Engineer: This site mixes greasy methionine, leucine and tyrosine side chains with charged arginines, so a binder has to cover nonpolar surface without stranding a charge. The target is an ECF subfamily RNA polymerase sigma-24 factor, and the binder is a 91-residue helical minibinder.

Target: METKAEMKKMIFVQTEDETVFVQSIMEHQDTLISIAYSYLRNRHDALEAVQEMTCRAWTKRRSLKNEKAFKSWIIRILIYVCIDEQRRRKRTTPLSNDGLEEVVADFTGASLEDNRIAMWSLLQKIKPKYRHVLLLKYYNDMTLSEIASILGKPNGTIKTWQHKGLEHLRKLMKNRGDWHEN

Starting binder: SEALKDAYATLQIAQEIAEMSGNKKLKRKYRKKFGKIEEKYLEIAEIEDEEEQLKEFSKLRNVLMAKFQKLPIDIEAAEEEAAANGEPPNA

Predicted structure:
């Protein structure tokens, strides 16, 4: 039999009371904002993404099959919100498919911290599935098991994607080094 | 705080890439270099004056980026040395 605390938590997540549901999300707010920031690199946009995720999660709340997966489920929705925002930005800036516009923005007016984020820029050049794994693993300190739950993939697949992502970054680093030799 | 997280993510990724080389000498070289950088980041994180802290992070990030840019050259040199000794590449 489940404990009273576990039963209360399960009822809380399945509630029809929007305020109670939102409070369940707010328990993870720092983690959610950190993840959104790692994707969007703008604090205002990260906060808006968390708000949009909250709305989508409320709309889809009855599709959650296992209440114990609540954290992974809301993070997955958040990642989709961030991807949607990134796609929207690409449609409004058709010249840059390789991050050229971001480089120009960093040069012309970004903060000193933004000008120093070369690794994040490299991450934008690898396949999205590898990028998600590396962002969650290294920027958000998640375990491979947590990432597997979030992405809906077996642990072995996440480990393979981590390796392939690191290999792609190594190749990009080699080309960048060749650029600076002459 | 976020500057520290970004620097630490970069440090960890660079360490993982050096580890993938399979070269024991290269692994040890970069563990030592990145270990010193990590210690310095932790010291800078304790600085209370935000302006001075940001200046010190900027200096140390330049050092990290220099090491990061040299890493592909060192990997290629290690692979060439292994080939000359009859070792397989990326072993």
């Amino acid at each position: 039999m489940e404990t009273k605390a576990e039963m209360k938590k399960m009822i809380f997540v399945q509630t029809e009371d929007e305020t109670v549901f939102v409070q369940s999300i707010m328990e993870h707010q720092d983690t959610l904002i950190s993840i959104a920031y790692s994707y969007l690199r703008n604090r205002h946009d990260a906060l808006e993404a968390v708000q949009e995720m909250t709305c989508r999660a409320w709309t889809k709340r009855r599709s959650l099959k296992n209440e114990k997966a609540f954290k992974s489920w809301i993070i997955r929705i958040l990642i989709y919100v961030c991807i949607d925002e990134q796609r929207r930005r690409k449609r409004t800036t058709p010249l840059s498919n390789d991050g050229l516009e971001e480089v120009v923005a960093d040069f012309t007016g970004a903060s000193l911290e933004d000008n120093r984020i070369a690794m994040w820029s490299l991450l934008q050049k690898i396949k999205p599935k590898y990028r998600h794994v590396l962002l969650l693993k290294y920027y958000n300190d998640m375990t491979l098991s947590e990432i597997a739950s979030i992405l809906g993939k077996p642990n072995g697949t996440i480990k393979t994607w981590q390796h392939k992502g690191l290999e792609h970054l190594r190749k990009l680093m080699k080309n960048r080094g060749d650029w600076h030799e002459n | 705080s976020e500057a520290l997280k970004d620097a630490y993510a970069t440090l960890q990724i660079a360490q993982e890439i050096a580890e993938m080389s399979g070269n024991k000498k290269l692994k040890r070289k970069y563990r030592k270099k990145f270990g010193k950088i990590e210690e310095k980041y932790l010291e800078i994180a304790e600085i209370e004056d935000e302006e001075e802290q940001l200046k010190e992070f900027s200096k140390l990030r330049n050092v990290l980026m220099a090491k990061f840019q040299k890493l592909p050259i060192d990997i290629e040199a290690a692979e060439e040395e292994a080939a000359a000794n009859g070792e397989p590449p990326n072993a």

Analyst: The structures and binding outcomes here are all computed predictions, not measurements. The binder meets the target with helices 1 and 3. Each change is made on the template, meaning the best design so far, and is kept only if it ranks higher.

Engineer: Binder Asp6, in helix 1, forms a salt bridge with target Arg41. Evaluate the effect of Asp6Trp on affinity.

Analyst: Predicted affinity decreases. The pose shifts, and the tryptophan lies against target Ser38, Arg41, Arg116, Trp120 and Tyr139. The wider contact probably fails to repay the loss of a negative charge beside arginines.

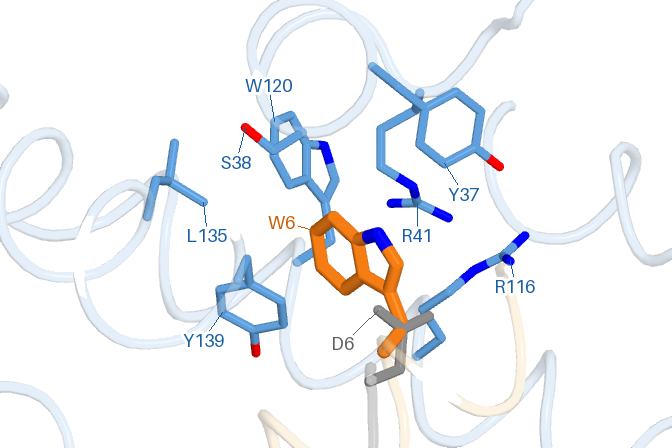
Asp6Trp, with the old side chain in gray, the new one in orange and target residues, including Arg41, Arg116 and Trp120, in blue. These views use one predicted model apiece and draw its polar contacts as dashes; the discussion ignores those that don't recur across predictions.

Engineer: Glu16, in binder helix 1, hydrogen bonds to target Tyr138 and rests against it and Leu166. After Glu16Gln, how well does the binder bind?

Analyst: About as well as before, by prediction. Glutamine keeps both neighbors but drops the hydrogen bond, while binder Lys5 gains one to target Ser34. The original bond may be dispensable, or the new one may offset it.

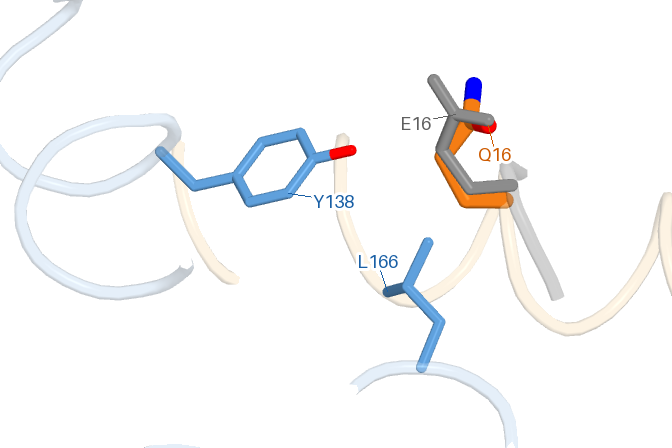
Glu16Gln with target Tyr138 and Leu166.

Engineer: Leu54, in binder helix 3, has no consistent contact with the target. Where does Leu54Phe stand relative to the template?

Analyst: Level with it in predicted binding. The ring only grazes target Gly109, apparently too little to matter.

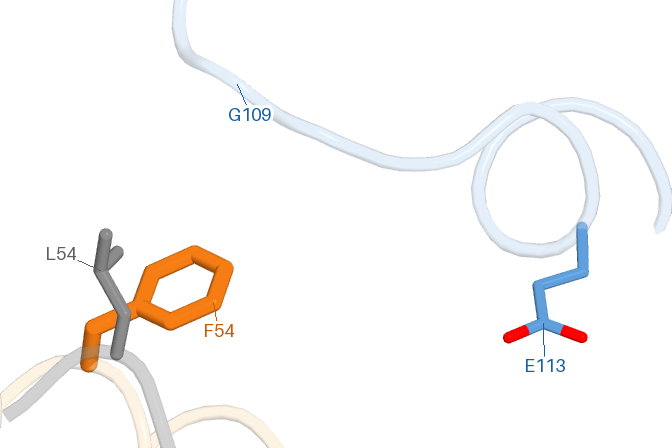
Leu54Phe with target Gly109 and Glu113.

Engineer: Binder Leu71, in helix 3, sits against target Met173. Is Leu71Gln an improvement or a regression?

Analyst: A large predicted regression. The binder shifts, leaving the glutamine just brushing target His180. Binder Phe68 loses target Met119, and binder Pro72 loses Met173 and Lys174. A polar amide seems to unsettle this whole nonpolar cluster.

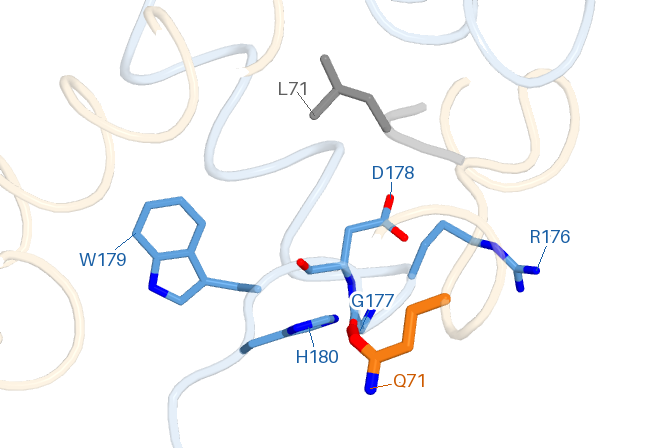
Leu71Gln, with the old binder laid onto the new pose, near target Arg176 through His180.

Engineer: Further along helix 3, binder Glu79 only just reaches target Arg170. Describe the change in predicted affinity from Glu79Met.

Analyst: Predicted affinity falls sharply. The pose moves, and methionine finds no lasting partner. So faint an original contact hardly explains the loss, though longer-range attraction between glutamate and arginine may contribute.

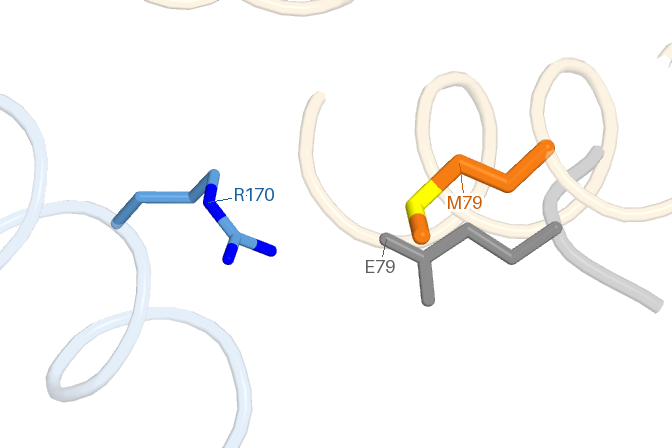
Glu79Met with target Arg170.

Engineer: Thr10, in binder helix 1, touches target Met119. Is Thr10Arg an upgrade over the template?

Analyst: No, it is predicted to be a severe downgrade. No reliable bound arrangement emerges, so there are no new contacts to read. A long, charged side chain probably cannot be accommodated where the small threonine faces methionine.

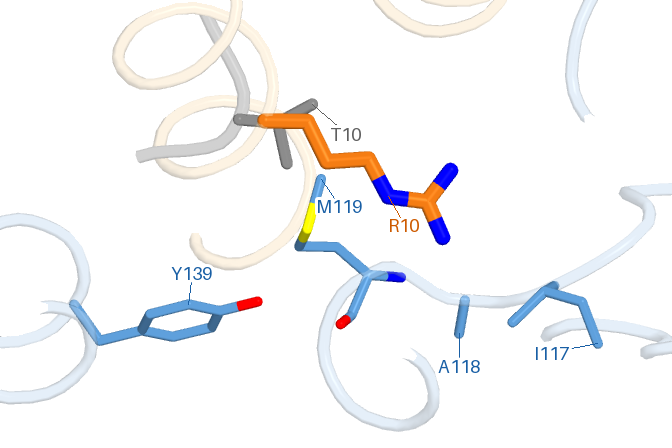
Thr10Arg with target Ile117, Ala118, Met119 and Tyr139.

Engineer: Binder Ile75, in helix 3, leans on target Arg170. What does Ile75Val do to affinity?

Analyst: Computed affinity decreases. Valine makes no stable contact, the pose shifts, and binder Pro72 parts from target Lys174. Isoleucine's extra carbon probably supplies the reach needed to hold this stretch of helix against the arginine.

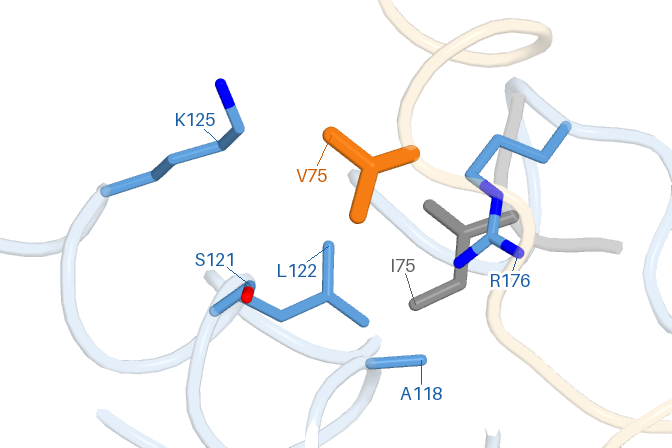
Ile75Val, with the old binder laid onto the new pose, near target Leu122, Lys125 and Arg176.

Engineer: At the start of helix 1, binder Glu2 contacts target Tyr37 and forms a salt bridge with Arg43. How well does the Glu2Pro variant bind?

Analyst: It is expected to bind about as well as the template. Proline keeps Tyr37 and gives up the salt bridge, while in the shifted pose binder Glu79 pairs with target Arg170. Proline is generally tolerated in a helix's first turn, which may explain why it costs nothing evident.

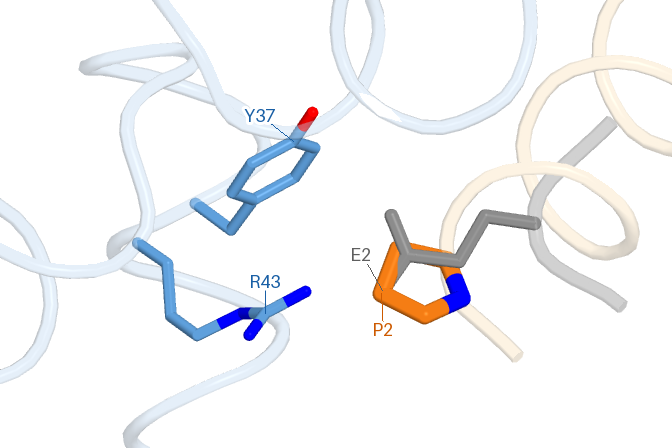
Glu2Pro with target Tyr37 and Arg43.

Engineer: Ile13, in binder helix 1, nestles against target Met119 and Tyr138. Where does Ile13Glu stand?

Analyst: Far behind the template in predicted binding, with no trustworthy placement on the target. The likely cause is the cost of stripping water from a carboxylate to bury it among largely nonpolar side chains.

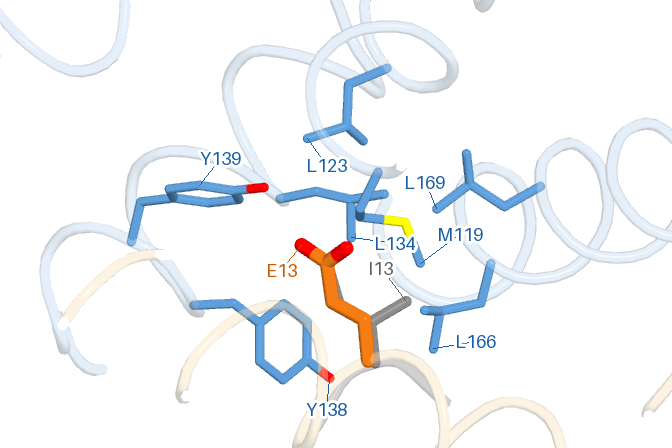
Ile13Glu, laid onto the earlier design's pose, among target residues including Met119, Tyr138 and Leu166.

Engineer: Ile13Arg puts the opposite charge at that same spot by target Met119 and Tyr138. Is that an improvement or a regression?

Analyst: A large regression in the predictions, again without a convincing bound structure. Since both charges fare badly, this position appears to need a hydrophobic side chain.

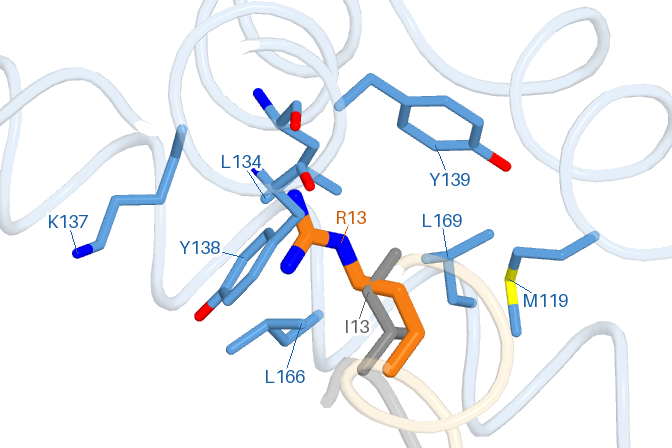
Ile13Arg, laid onto the earlier design's pose, among target residues including Met119, Lys137 and Tyr138.

Engineer: Binder Arg61, in helix 3, skims target Glu113, Arg116 and Ile117. What happens to predicted affinity with Arg61Phe?

Analyst: It rises greatly, and this variant becomes the template. The ring settles against target Leu112, Asn115 and Arg116. As the pose adjusts, binder Ala3 and Asp6 also meet Arg116, and binder Lys5 hydrogen bonds to target Ser34, though binder Thr10 leaves Met119. Phenylalanine probably helps both by covering nonpolar surface and by removing a positive charge near Arg116.

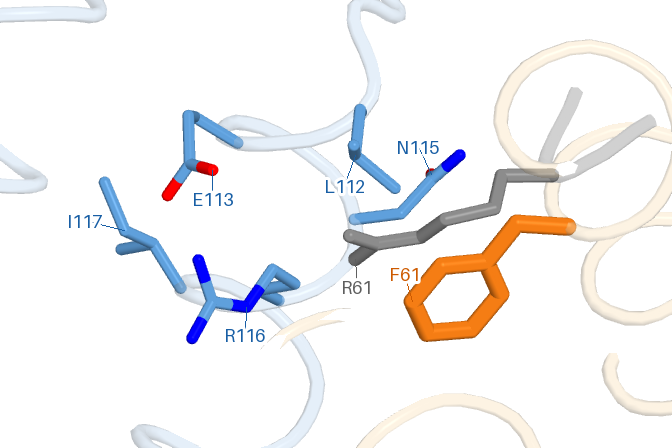
Arg61Phe with target residues including Leu112, Asn115 and Arg116.

Engineer: In this template, binder Leu54 in helix 3 rests on target Leu112. Is Leu54Ala an upgrade?

Analyst: No, it is a predicted downgrade. Alanine falls short of the target, and binder Asn62 loses a hydrogen bond to the backbone of target Ala110. Phenylalanine was neutral here in the earlier pose, but with Leu112 now within reach, nonpolar bulk seems useful.

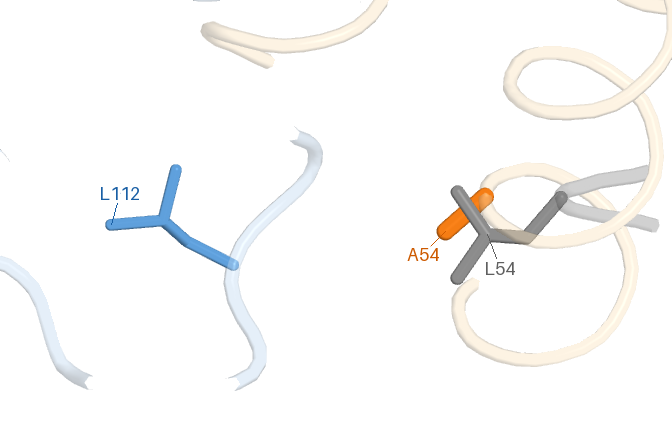
Leu54Ala with target Leu112.

Engineer: Phe68, in binder helix 3, lies against target Met119 and Met173. Evaluate the effect of Phe68Tyr.

Analyst: Modelled affinity decreases steeply. Tyrosine keeps both methionines and adds target Trp179, and some contacts return elsewhere. However, binder Ile13 and Ile17 both lose target Leu166, and binder Asn62 loses its backbone hydrogen bond. The hydroxyl may be costly to bury and may disturb the seating of helix 1, though these mixed contacts do not clearly explain so large a drop.

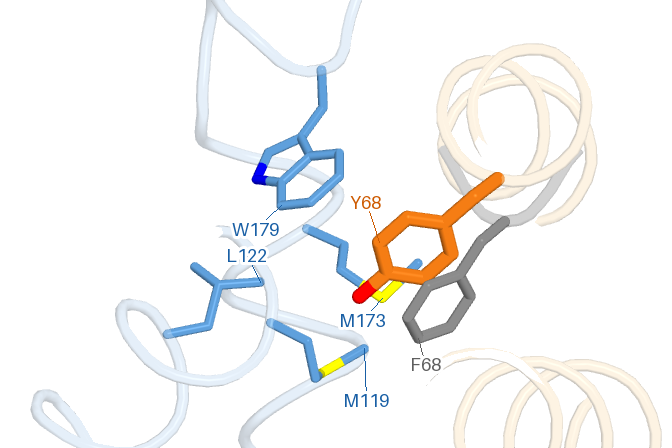
Phe68Tyr with target Met119, Leu122, Met173 and Trp179.

Engineer: Binder Pro72, within helix 3, touches target Met173 and Lys174. After Pro72Ala, how well does the binder bind?

Analyst: Better than before, by prediction, so the change joins Arg61Phe in the template. Alanine keeps both contacts and adds target Arg170. Binder Thr10 and Met65 now meet target Met119, and binder Ile13 reaches Leu169. Proline inside a helix interrupts backbone hydrogen bonding, so alanine probably allows a more regular helix that fits more closely.

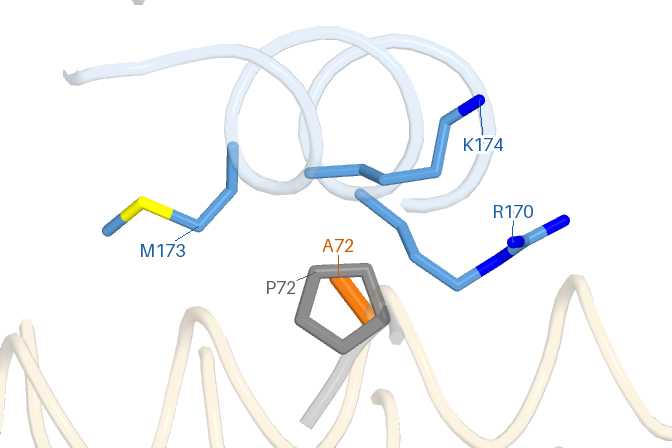
Pro72Ala with target Arg170, Met173 and Lys174.

Engineer: Back in helix 1, binder Glu2 now touches only target Tyr37. Where does Glu2Asp stand relative to the template?

Analyst: Level in predicted binding, so glutamate stays. Aspartate keeps Tyr37 and forms a salt bridge with target Arg43. Together with the proline trial, this suggests that the bridge matters little.

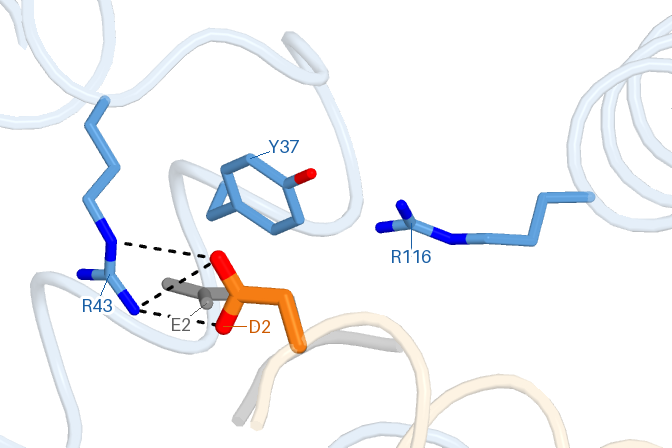
Glu2Asp with target Tyr37, Arg43 and Arg116.

Engineer: Which design is best overall?

Analyst: The one carrying Arg61Phe and Pro72Ala. It is predicted to bind far better than the start, and its interface is modelled with confidence.

Final binder: SEALKDAYATLQIAQEIAEMSGNKKLKRKYRKKFGKIEEKYLEIAEIEDEEEQLKEFSKLFNVLMAKFQKLAIDIEAAEEEAAANGEPPNA

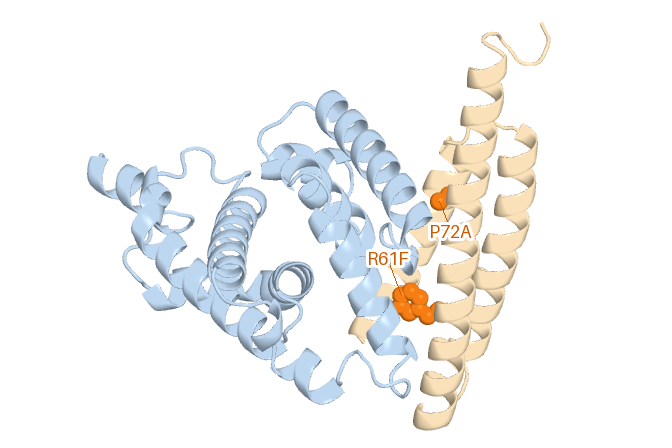
The whole final complex, with the target in pale blue, the binder in pale orange and binder Phe61 and Ala72 as orange spheres.

Engineer: What does this target want from a binder?

Analyst: The predictions favor a nonpolar face spanning two helices. On binder helix 1, Ile13, Ile17 and Met20 gather around target Leu166, with the compact Thr10 against Met119. On helix 3, they favor Phe68 against target Met119 and Met173, an aromatic ring at 61 by Leu112 and Arg116, and helix-friendly alanine at 72. Binder Leu54, Leu71 and Ile75 are worth keeping, although of these only Ile75 holds a clear contact in the final model.

Around that face, they favor acidic side chains opposite arginines. Binder Asp6 pairs with target Arg41 and Arg116, while binder Glu79 and the untested Glu76 pair with Arg170. Binder positions 2 and 16 tolerate the changes tried.

They disfavor charge at binder position 13, arginine at 10, added polarity at 68 or 71, shorter side chains at 54 or 75, and hydrophobic replacements for the acids at 6 and 79. As Asp6Trp and Phe68Tyr suggest, a side chain can touch more of the target and still lower predicted affinity.